The target is the ribonuclease P protein component from Bacteroidota.

Target sequence: MTSRATFKRKEKLKSRKTIQKLFNEGKSFSNFPIKAIYLPVEKQDFALKAGFAVSSKNFKKAVERNRVKRLMRESYRVQKNYLSEQLISTGQQLVVFFIYTSKELPDYHQVFQQMQIVLERIGKAIAAK

Starting nanobody binder, numbered sequentially: QVQLVESGGGLVQAGDSLRLSCAASGRTDDATPMGWFRQALGKEREFVAVIQALFGITYYTDSVKGRFTISRDNAKNTVYLQMNSLKPEDTAVYYCARSNPLSLRGYSDPSTYDYWGQGTQVTVSS

Computed backbone of the complex, before any changes:
């Protein structure tokens, strides 16, 4: 774990218009407890933008939803550079959204392992095209 | 596994309103698209509406735009189809369906949905 891995404002996917396009046109898959949907894009200020969501019907308390989102962001933050460096080197740009789909509070180790697999699958899918 | 149960169908007159409900059980979430389809006697199942509730994304077939509204109550795990200004051509068995992929690409194709309810009959008389 290093302080060198950051997740800055420009890396965050917040645009409603872009999120709608992602869900309209993106590709998705599931590595329980994480669902991912991703879409190559043109002309954005960072090669890789990411967003995170937790279903409110699985967690009624906002404190729990925020805790789960924070765990996903942390897992992503420390592992994302492999994918972002690939995108920079190939001139590609990508948006991705991660959704936590379990009803159980996460085990960080499980989330970390599945996030790693999700990021590798995305990298392979983008490289093949 | 997911179970879907539709309710709220019935016999009404042209111009009337009905609200259909689709209660979902099992593993569902508000990011997974949920749709309504309908099948008139002797015809193939056709798309009516779809919702991705997490971000409020909806689509409708042209013949129901402005008259039908799809919505979701996240707390009740229930999807609704509010049907206003009903016409005899709206007569059909209405089915609730759940998509497996998160993408809305192909939302009007029944093959993109992996769970279906048993249907509820809507009959609109002249």
């Amino acid at each position: 774990m290093t302080s060198r891995a950051t997740f800055k404002r420009k890396e965050k996917l917040k645009s409603r218009k872009t999120i709608q396009k992602l869900f309209n046109e993106g590709k998705s898959f599931s590595n329980f407890p994480i669902k991912a949907i991703y879409l190559p894009v043109e002309k954005q200020d960072f090669a890789l933008k990411a967003g995170f969501a937790v279903s409110s019907k699985n967690f009624k308390k906002a404190v729990e939803r925020n805790r789960v989102k924070r765990l996903m962001r942390e897992s992503y933050r420390v592992q994302k550079n492999y994918l972002s460096e690939q995108l920079i080197s190939t001139g590609q740009q990508l948006v991705v959204f991660f959704i936590y789909t379990s009803k159980e509070l996460p085990d960080y180790h499980q989330v970390f392992q599945q996030m790693q697999i999700v990021l590798e699958r995305i990298g392979k899918a983008i490289a093949a095209k | 596994q997911v179970q879907l149960v539709e309710s709220g169908g019935g016999l009404v007159q042209a111009g009337d309103s009905l609200r259909l409900s689709c209660a979902a059980s099992g593993r569902t979430d508000d990011a997974t698209p949920m749709g309504w389809f309908r099948q008139a006697l002797g015809k193939e199942r056709e798309f009516v509406a779809v919702i991705q509730a997490l971000f409020g994304i909806t689509y409708y077939t042209d013949s129901v735009k402005g008259r039908f509204t799809i919505s979701r109550d996240n707390a009740k795990n229930t999807v609704y189809l509010q049907m206003n200004s009903l016409k005899p051509e709206d007569t059909a068995v209405y089915y609730c369906a759940r998509s497996n992929p998160l993408s809305l690409r192909g939302y009007s194709d029944p093959s993109t949905y992996d769970y279906w309810g048993q249907g509820t009959q809507v009959t609109v008389s002249s």

All structures and outcomes here are computed predictions, not measurements.

## Variant 1

The starting binder is the first reference. Its D29 forms a salt bridge with target K35, its F55 lies against target I19, F23 and F97, and its N100 has no steady partner. Is a colleague right that D29→N, F55→R and N100→R together weaken binding?

Prediction: Yes, modelled binding is far weaker, with no reliable pose. Losing the salt bridge and placing a charge on a hydrophobic patch may both contribute.

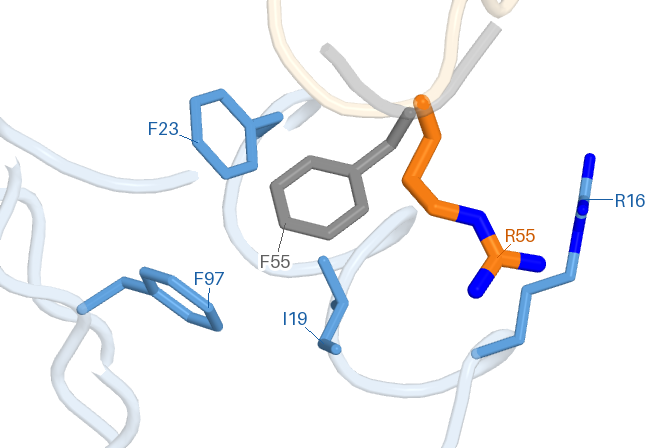
F55→R overlaid on the reference pose, with the old side chain gray, the new one orange, and target R16, I19, F23 and F97 blue. In every panel, a dashed line is a polar contact in that particular model; only those that persist from model to model count as bonds in the text.

## Variant 2

Binder L104 and R105 make backbone-to-backbone hydrogen bonds with target F23 and N24, respectively; binder G26 has no regular contact. True or false: G26→Y, L104→T and R105→P strengthen binding?

Prediction: False; predicted binding is much weaker. No dependable complex emerges. Proline lacks an amide hydrogen and restricts the backbone, so it could disrupt the pairing, though its effect is not isolated.

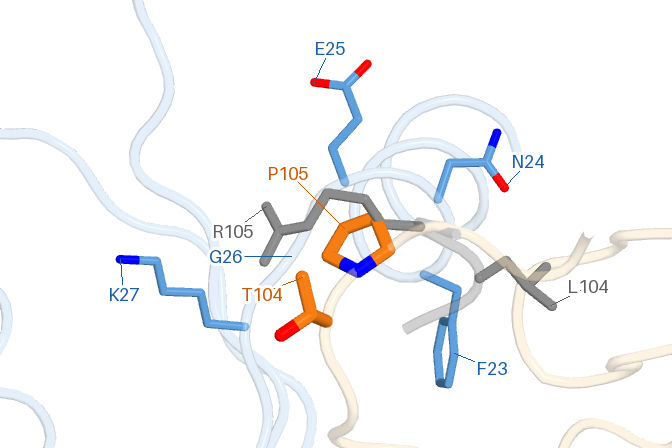
R105→P and L104→T overlaid on the reference pose, beside target F23 through K27.

## Variant 3

Binder I57, in CDR2, rests against target Q20 and F23. How would you rate I57→L?

Prediction: Most likely very harmful to computed binding. The binder's placement becomes uncertain. Leucine merely shifts a side-chain branch, and the contacts do not explain so large a loss.

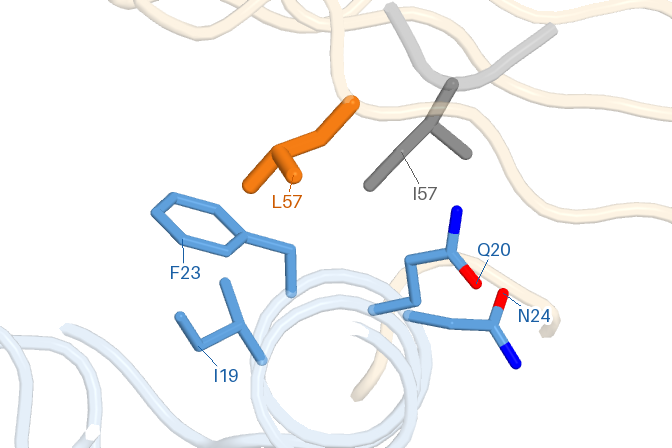
I57→L beside target I19, Q20, F23 and N24.

## Variant 4

Binder Q52, also in CDR2, touches target F23. What, if anything, would you expect Q52→N to do to binding?

Prediction: It is expected to weaken it greatly. No clear pose is found. Asparagine keeps the amide but is one carbon shorter, and may fall short of the target's ring.

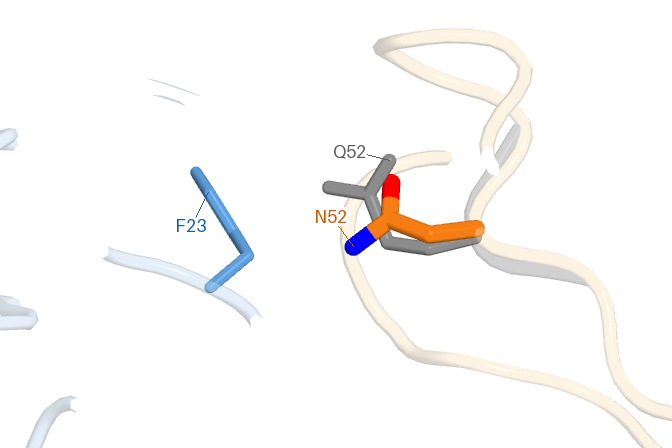
Q52→N overlaid on the reference pose, beside target F23.

## Variant 5

Binder F55 covers target I19, F23 and F97. Is F55→V expected to enhance or reduce affinity?

Prediction: It is expected to reduce it sharply, leaving the pose unresolved. With the rest of this binder unchanged, the smaller valine may leave too much of the hydrophobic patch uncovered.

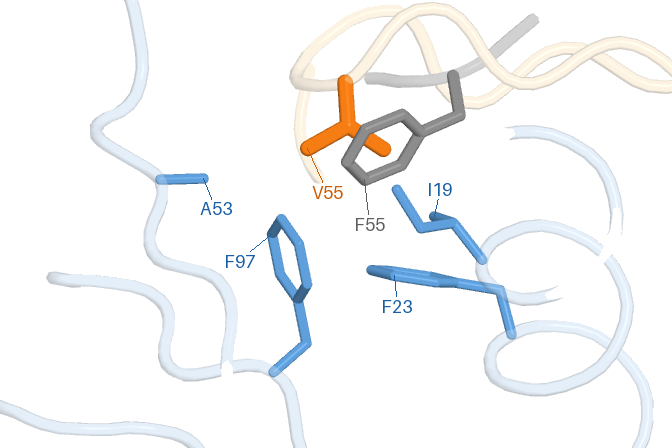
F55→V beside target I19, F23, A53 and F97.

## Variant 6

Binder L54, in CDR2, sits against target A53 and I99. A colleague thinks L54→F binds more poorly than the reference. Do you agree?

Prediction: Yes, predicted binding is far poorer. F54 retains target A53 but loses I99. Binder T28 also loses its backbone hydrogen bond to target K57, and binder I57 leaves target F23, suggesting that the ring displaces the binder in this setting.

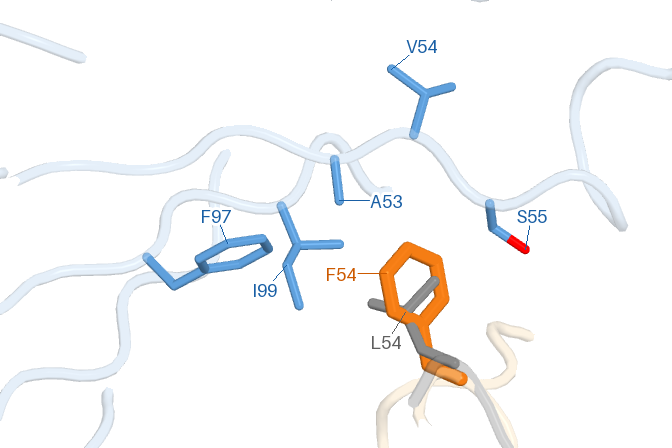
L54→F beside target A53, F97 and I99.

## Variant 7

Binder R27 touches target F32, and binder L104 pairs with the backbone of target F23. Binder L102 contacts target S28, K35 and I37, with a backbone hydrogen bond to S28. True or false: R27→F, L102→H and L104→M strengthen binding?

Prediction: False; computed binding falls steeply, with no trustworthy pose. Polar histidine may suit leucine's site poorly, but any of the mutations could contribute.

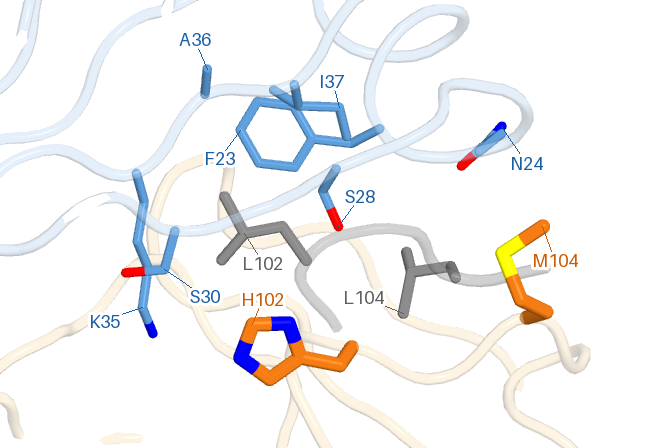
L102→H and L104→M overlaid on the reference pose, near target F23, S28, K35 and I37.

## Variant 8

Binder D29 pairs with target K35, binder I57 touches target Q20 and F23, and binder N100 lacks a steady contact. How would you rate D29→S, I57→L and N100→Q together?

Prediction: Most likely very harmful to modelled binding. No settled pose appears. I57→L was already damaging in this reference, and removing the salt bridge may add to the cost.

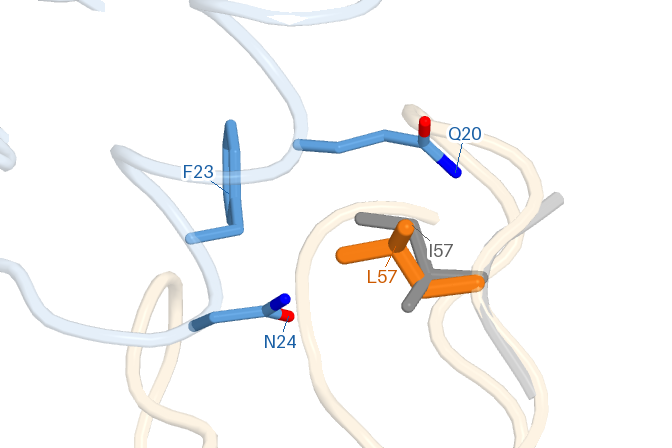
I57→L overlaid on the reference pose, beside target Q20, F23 and N24.

## Variant 9

Binder F55 contacts target I19, F23 and F97, binder I57 contacts target Q20 and F23, and binder P101 in CDR3 grazes target S28. What would you expect F55→V, I57→L and P101→S to do to binding?

Prediction: They are expected to strengthen it, and this variant becomes the reference. V55 keeps target F23, L57 keeps target Q20, and S101 still only brushes target S28. Binder L54 and L102 both gain target F23, although L102 stops packing against target S28. Binder N100 adds a backbone hydrogen bond to target K35.

Both CDR2 mutations were harmful alone. Replacing proline may let CDR3 settle in a way that accommodates them, but no variant isolates that change.

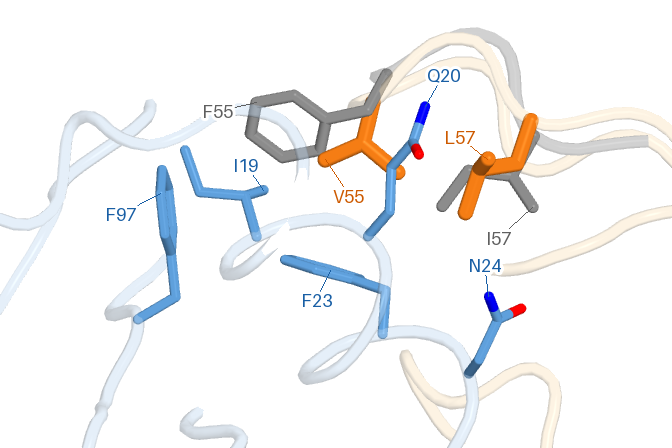
F55→V and I57→L beside target I19, Q20, F23 and F97.

## Variant 10

Binder D30 hydrogen-bonds to target S55 and touches K57. Binder Q52 meets target F23, and binder S103 hydrogen-bonds to the backbone of target G26. Should D30→A, Q52→L and S103→D enhance or reduce affinity?

Prediction: They are expected to reduce it greatly. The complex is poorly defined. Alanine cannot keep the side-chain hydrogen bond and aspartate cannot donate one as serine does, so lost polar contacts may be responsible.

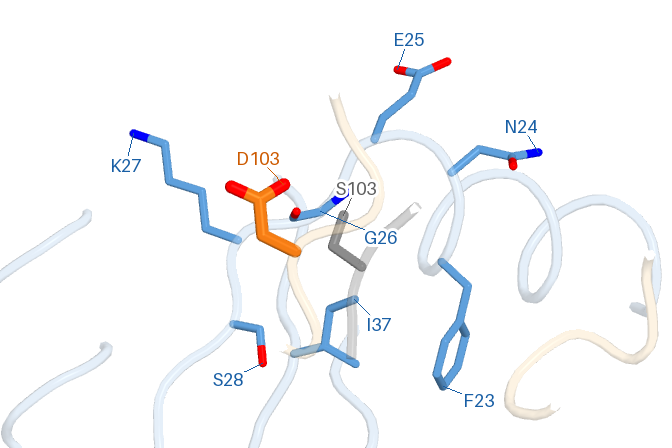
S103→D overlaid on the reference pose, near target G26, S28 and I37.

## Variant 11

Binder L57 touches target Q20, binder Y59 lies against and hydrogen-bonds to target N24, and binder S101 skims target S28. Is a colleague right to expect weaker binding from L57→F, Y59→M and S101→E?

Prediction: Yes, it is predicted to be far weaker. F57 spreads over target R16, I19, Q20 and F23, and E101 hydrogen-bonds to target S28. However, M59 has no steady partner, and binder L102 loses target F23, A36 and its backbone bond to S28. These losses may outweigh the added contacts.

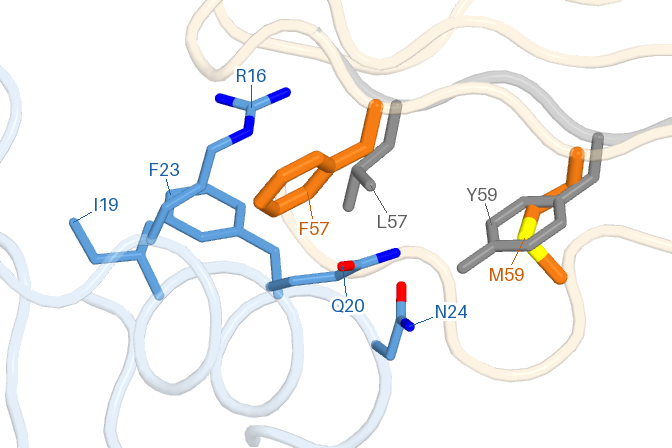
L57→F and Y59→M beside target R16, I19, Q20, F23 and N24.

## Variant 12

Binder S103 hydrogen-bonds to the backbone of target G26. True or false: S103→T strengthens binding?

Prediction: False; modelled binding gets much weaker. T103 touches target I37 instead of making that bond. Despite some gains elsewhere, binder L54 loses target F23 and binder N100 loses its bond to target K35. The extra methyl group probably shifts a closely fitted loop.

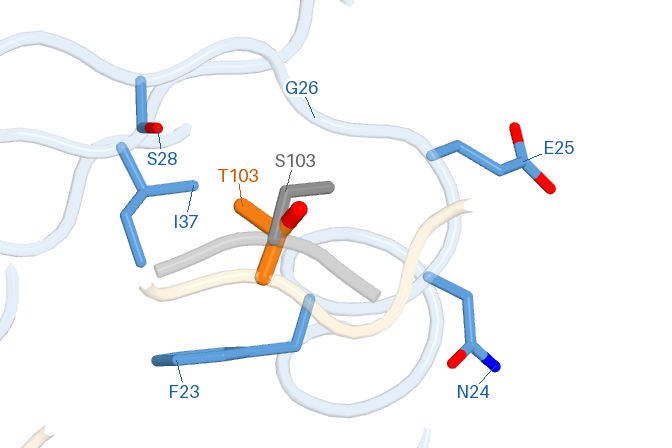
S103→T near target G26, S28 and I37.

## Variant 13

Binder L57 touches target Q20, and binder N100 has a backbone bond to target K35. Binder L102 nestles among target F23, K35, A36, I37 and I99. How would you rate L57→A, N100→D and L102→F?

Prediction: Most likely very harmful to computed binding, with no convincing pose. Phenylalanine may crowd its site while alanine gives up packing, but the effects cannot be separated.

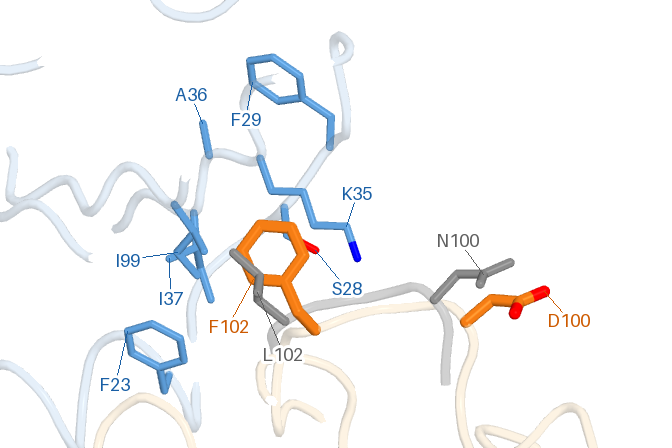
L102→F and N100→D near target F23, K35, A36, I37 and I99.

## Variant 14

Binder L102 fills that same largely nonpolar site and makes a backbone hydrogen bond to target S28. What would you expect from L102→Q alone?

Prediction: Binding is expected to weaken severely. The binder finds no well-defined position, plausibly because burying a polar amide here costs hydration without supplying good partners.

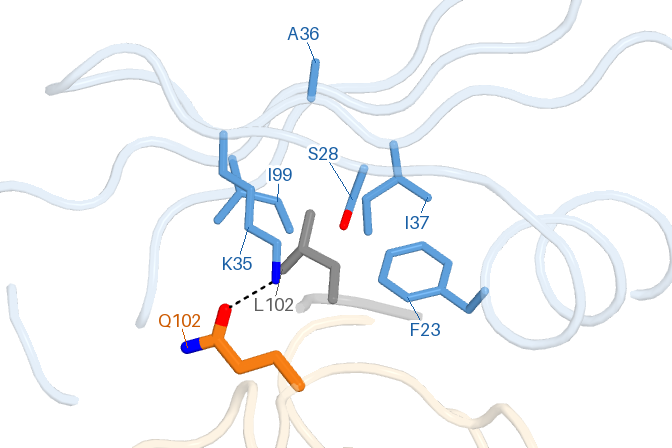
L102→Q among target F23, S28, K35, A36, I37 and I99.

## Variant 15

Binder D30 hydrogen-bonds to target S55 and touches K57; binder N100 has its backbone bond to target K35. Binder R105 pairs with target N24's backbone and touches E25 and the similarly charged K27. Should D30→R, N100→M and R105→N enhance or reduce affinity?

Prediction: They are expected to reduce it. Both backbone bonds survive, and R30 still touches target K57, though binder N77 no longer does. Losing the bond to target S55 and the packing against E25 and K27 may outweigh any relief of repulsion.

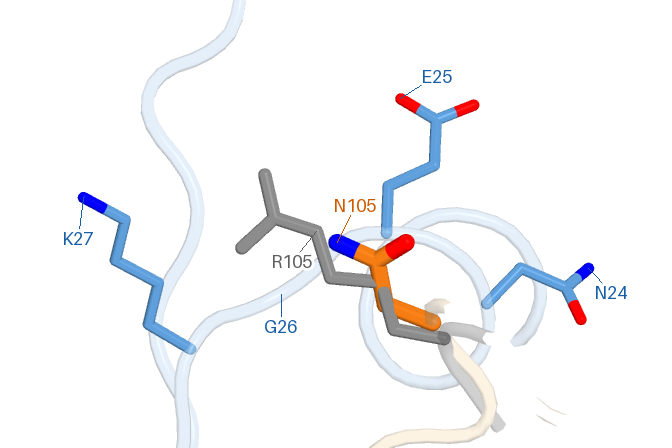
R105→N beside target N24, E25, G26 and K27.

## Variant 16

Binder L54 contacts target F23 and I99, while binder S103 and R105 hydrogen-bond to the backbones of target G26 and N24, respectively. A colleague expects L54→S, S103→Y and R105→H to weaken binding. Is that so?

Prediction: Yes, predicted binding is far weaker, and the pose is uncertain. Serine may sacrifice hydrophobic packing and tyrosine may be too bulky, though neither is tested alone.

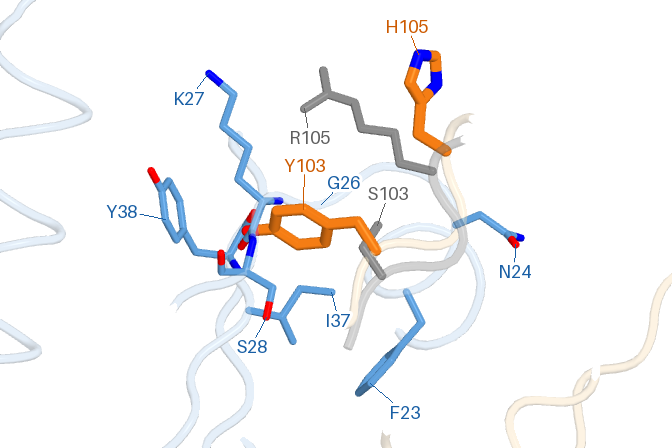
S103→Y and R105→H overlaid on the reference pose, near target N24, G26, K27 and I37.

## Variant 17

In the reference, which carries V55, L57 and S101, binder L54 touches target F23 and I99. True or false: L54→F strengthens binding?

Prediction: True; computed binding improves, and the mutation is kept. F54 reaches target F23, A53, F97 and I99. Binder V55 gains a backbone hydrogen bond to target Q20, while binder Q52 leaves target F23. The same mutation was very harmful in the starting binder, so the smaller neighbour at 55 may now leave room for the ring.

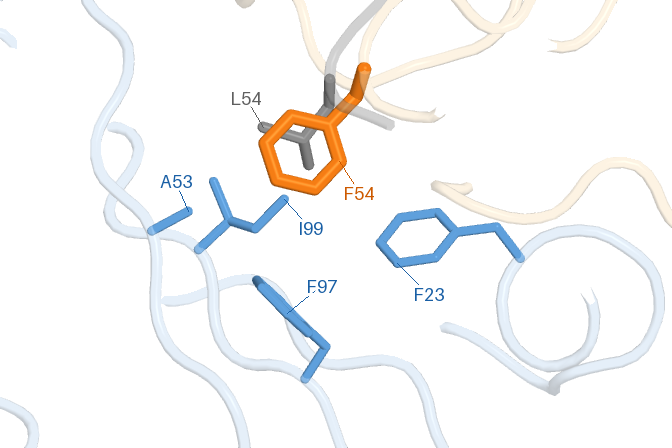
L54→F among target F23, A53, F97 and I99.

## What the target wants

The best design is variant 17, carrying L54→F, F55→V, I57→L and P101→S. It has a confidently modelled interface and is predicted to bind far better than the start.

Final sequence: QVQLVESGGGLVQAGDSLRLSCAASGRTDDATPMGWFRQALGKEREFVAVIQAFVGLTYYTDSVKGRFTISRDNAKNTVYLQMNSLKPEDTAVYYCARSNSLSLRGYSDPSTYDYWGQGTQVTVSS

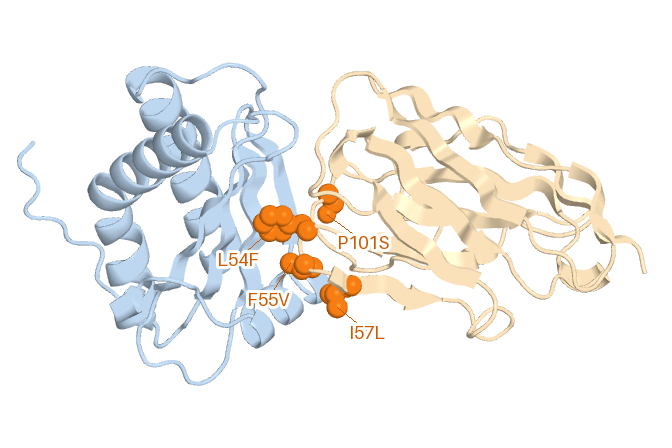
The final complex, with the target pale blue, the binder pale orange and the side chains that differ from the start as orange spheres.

The predictions favor hydrophobic coverage around target F23, F97 and I99. The binder does this best with aromatic F54 beside small V55, accompanied by L57 and S101, and with aliphatic L102 reaching in from CDR3.

They also favor keeping the surrounding polar contacts: binder D29 with target K35, D30 with target S55, Y59 with target N24, and small S103 with target G26. Backbone bonds from binder 100, 102, 104 and 105 complete the interface. Of these polar contacts, the case for S103 is clearest, since most others were changed only in combination.

The predictions disfavor polar or bulky replacements at binder 102, larger residues at 103, shortening Q52 in the starting binder, and phenylalanine at both 54 and 55. Less certainly, they disfavor a charge at 55 or proline at 105. Above all, they favor choosing the CDR2 side chains together, since a mutation that harms one background can help another.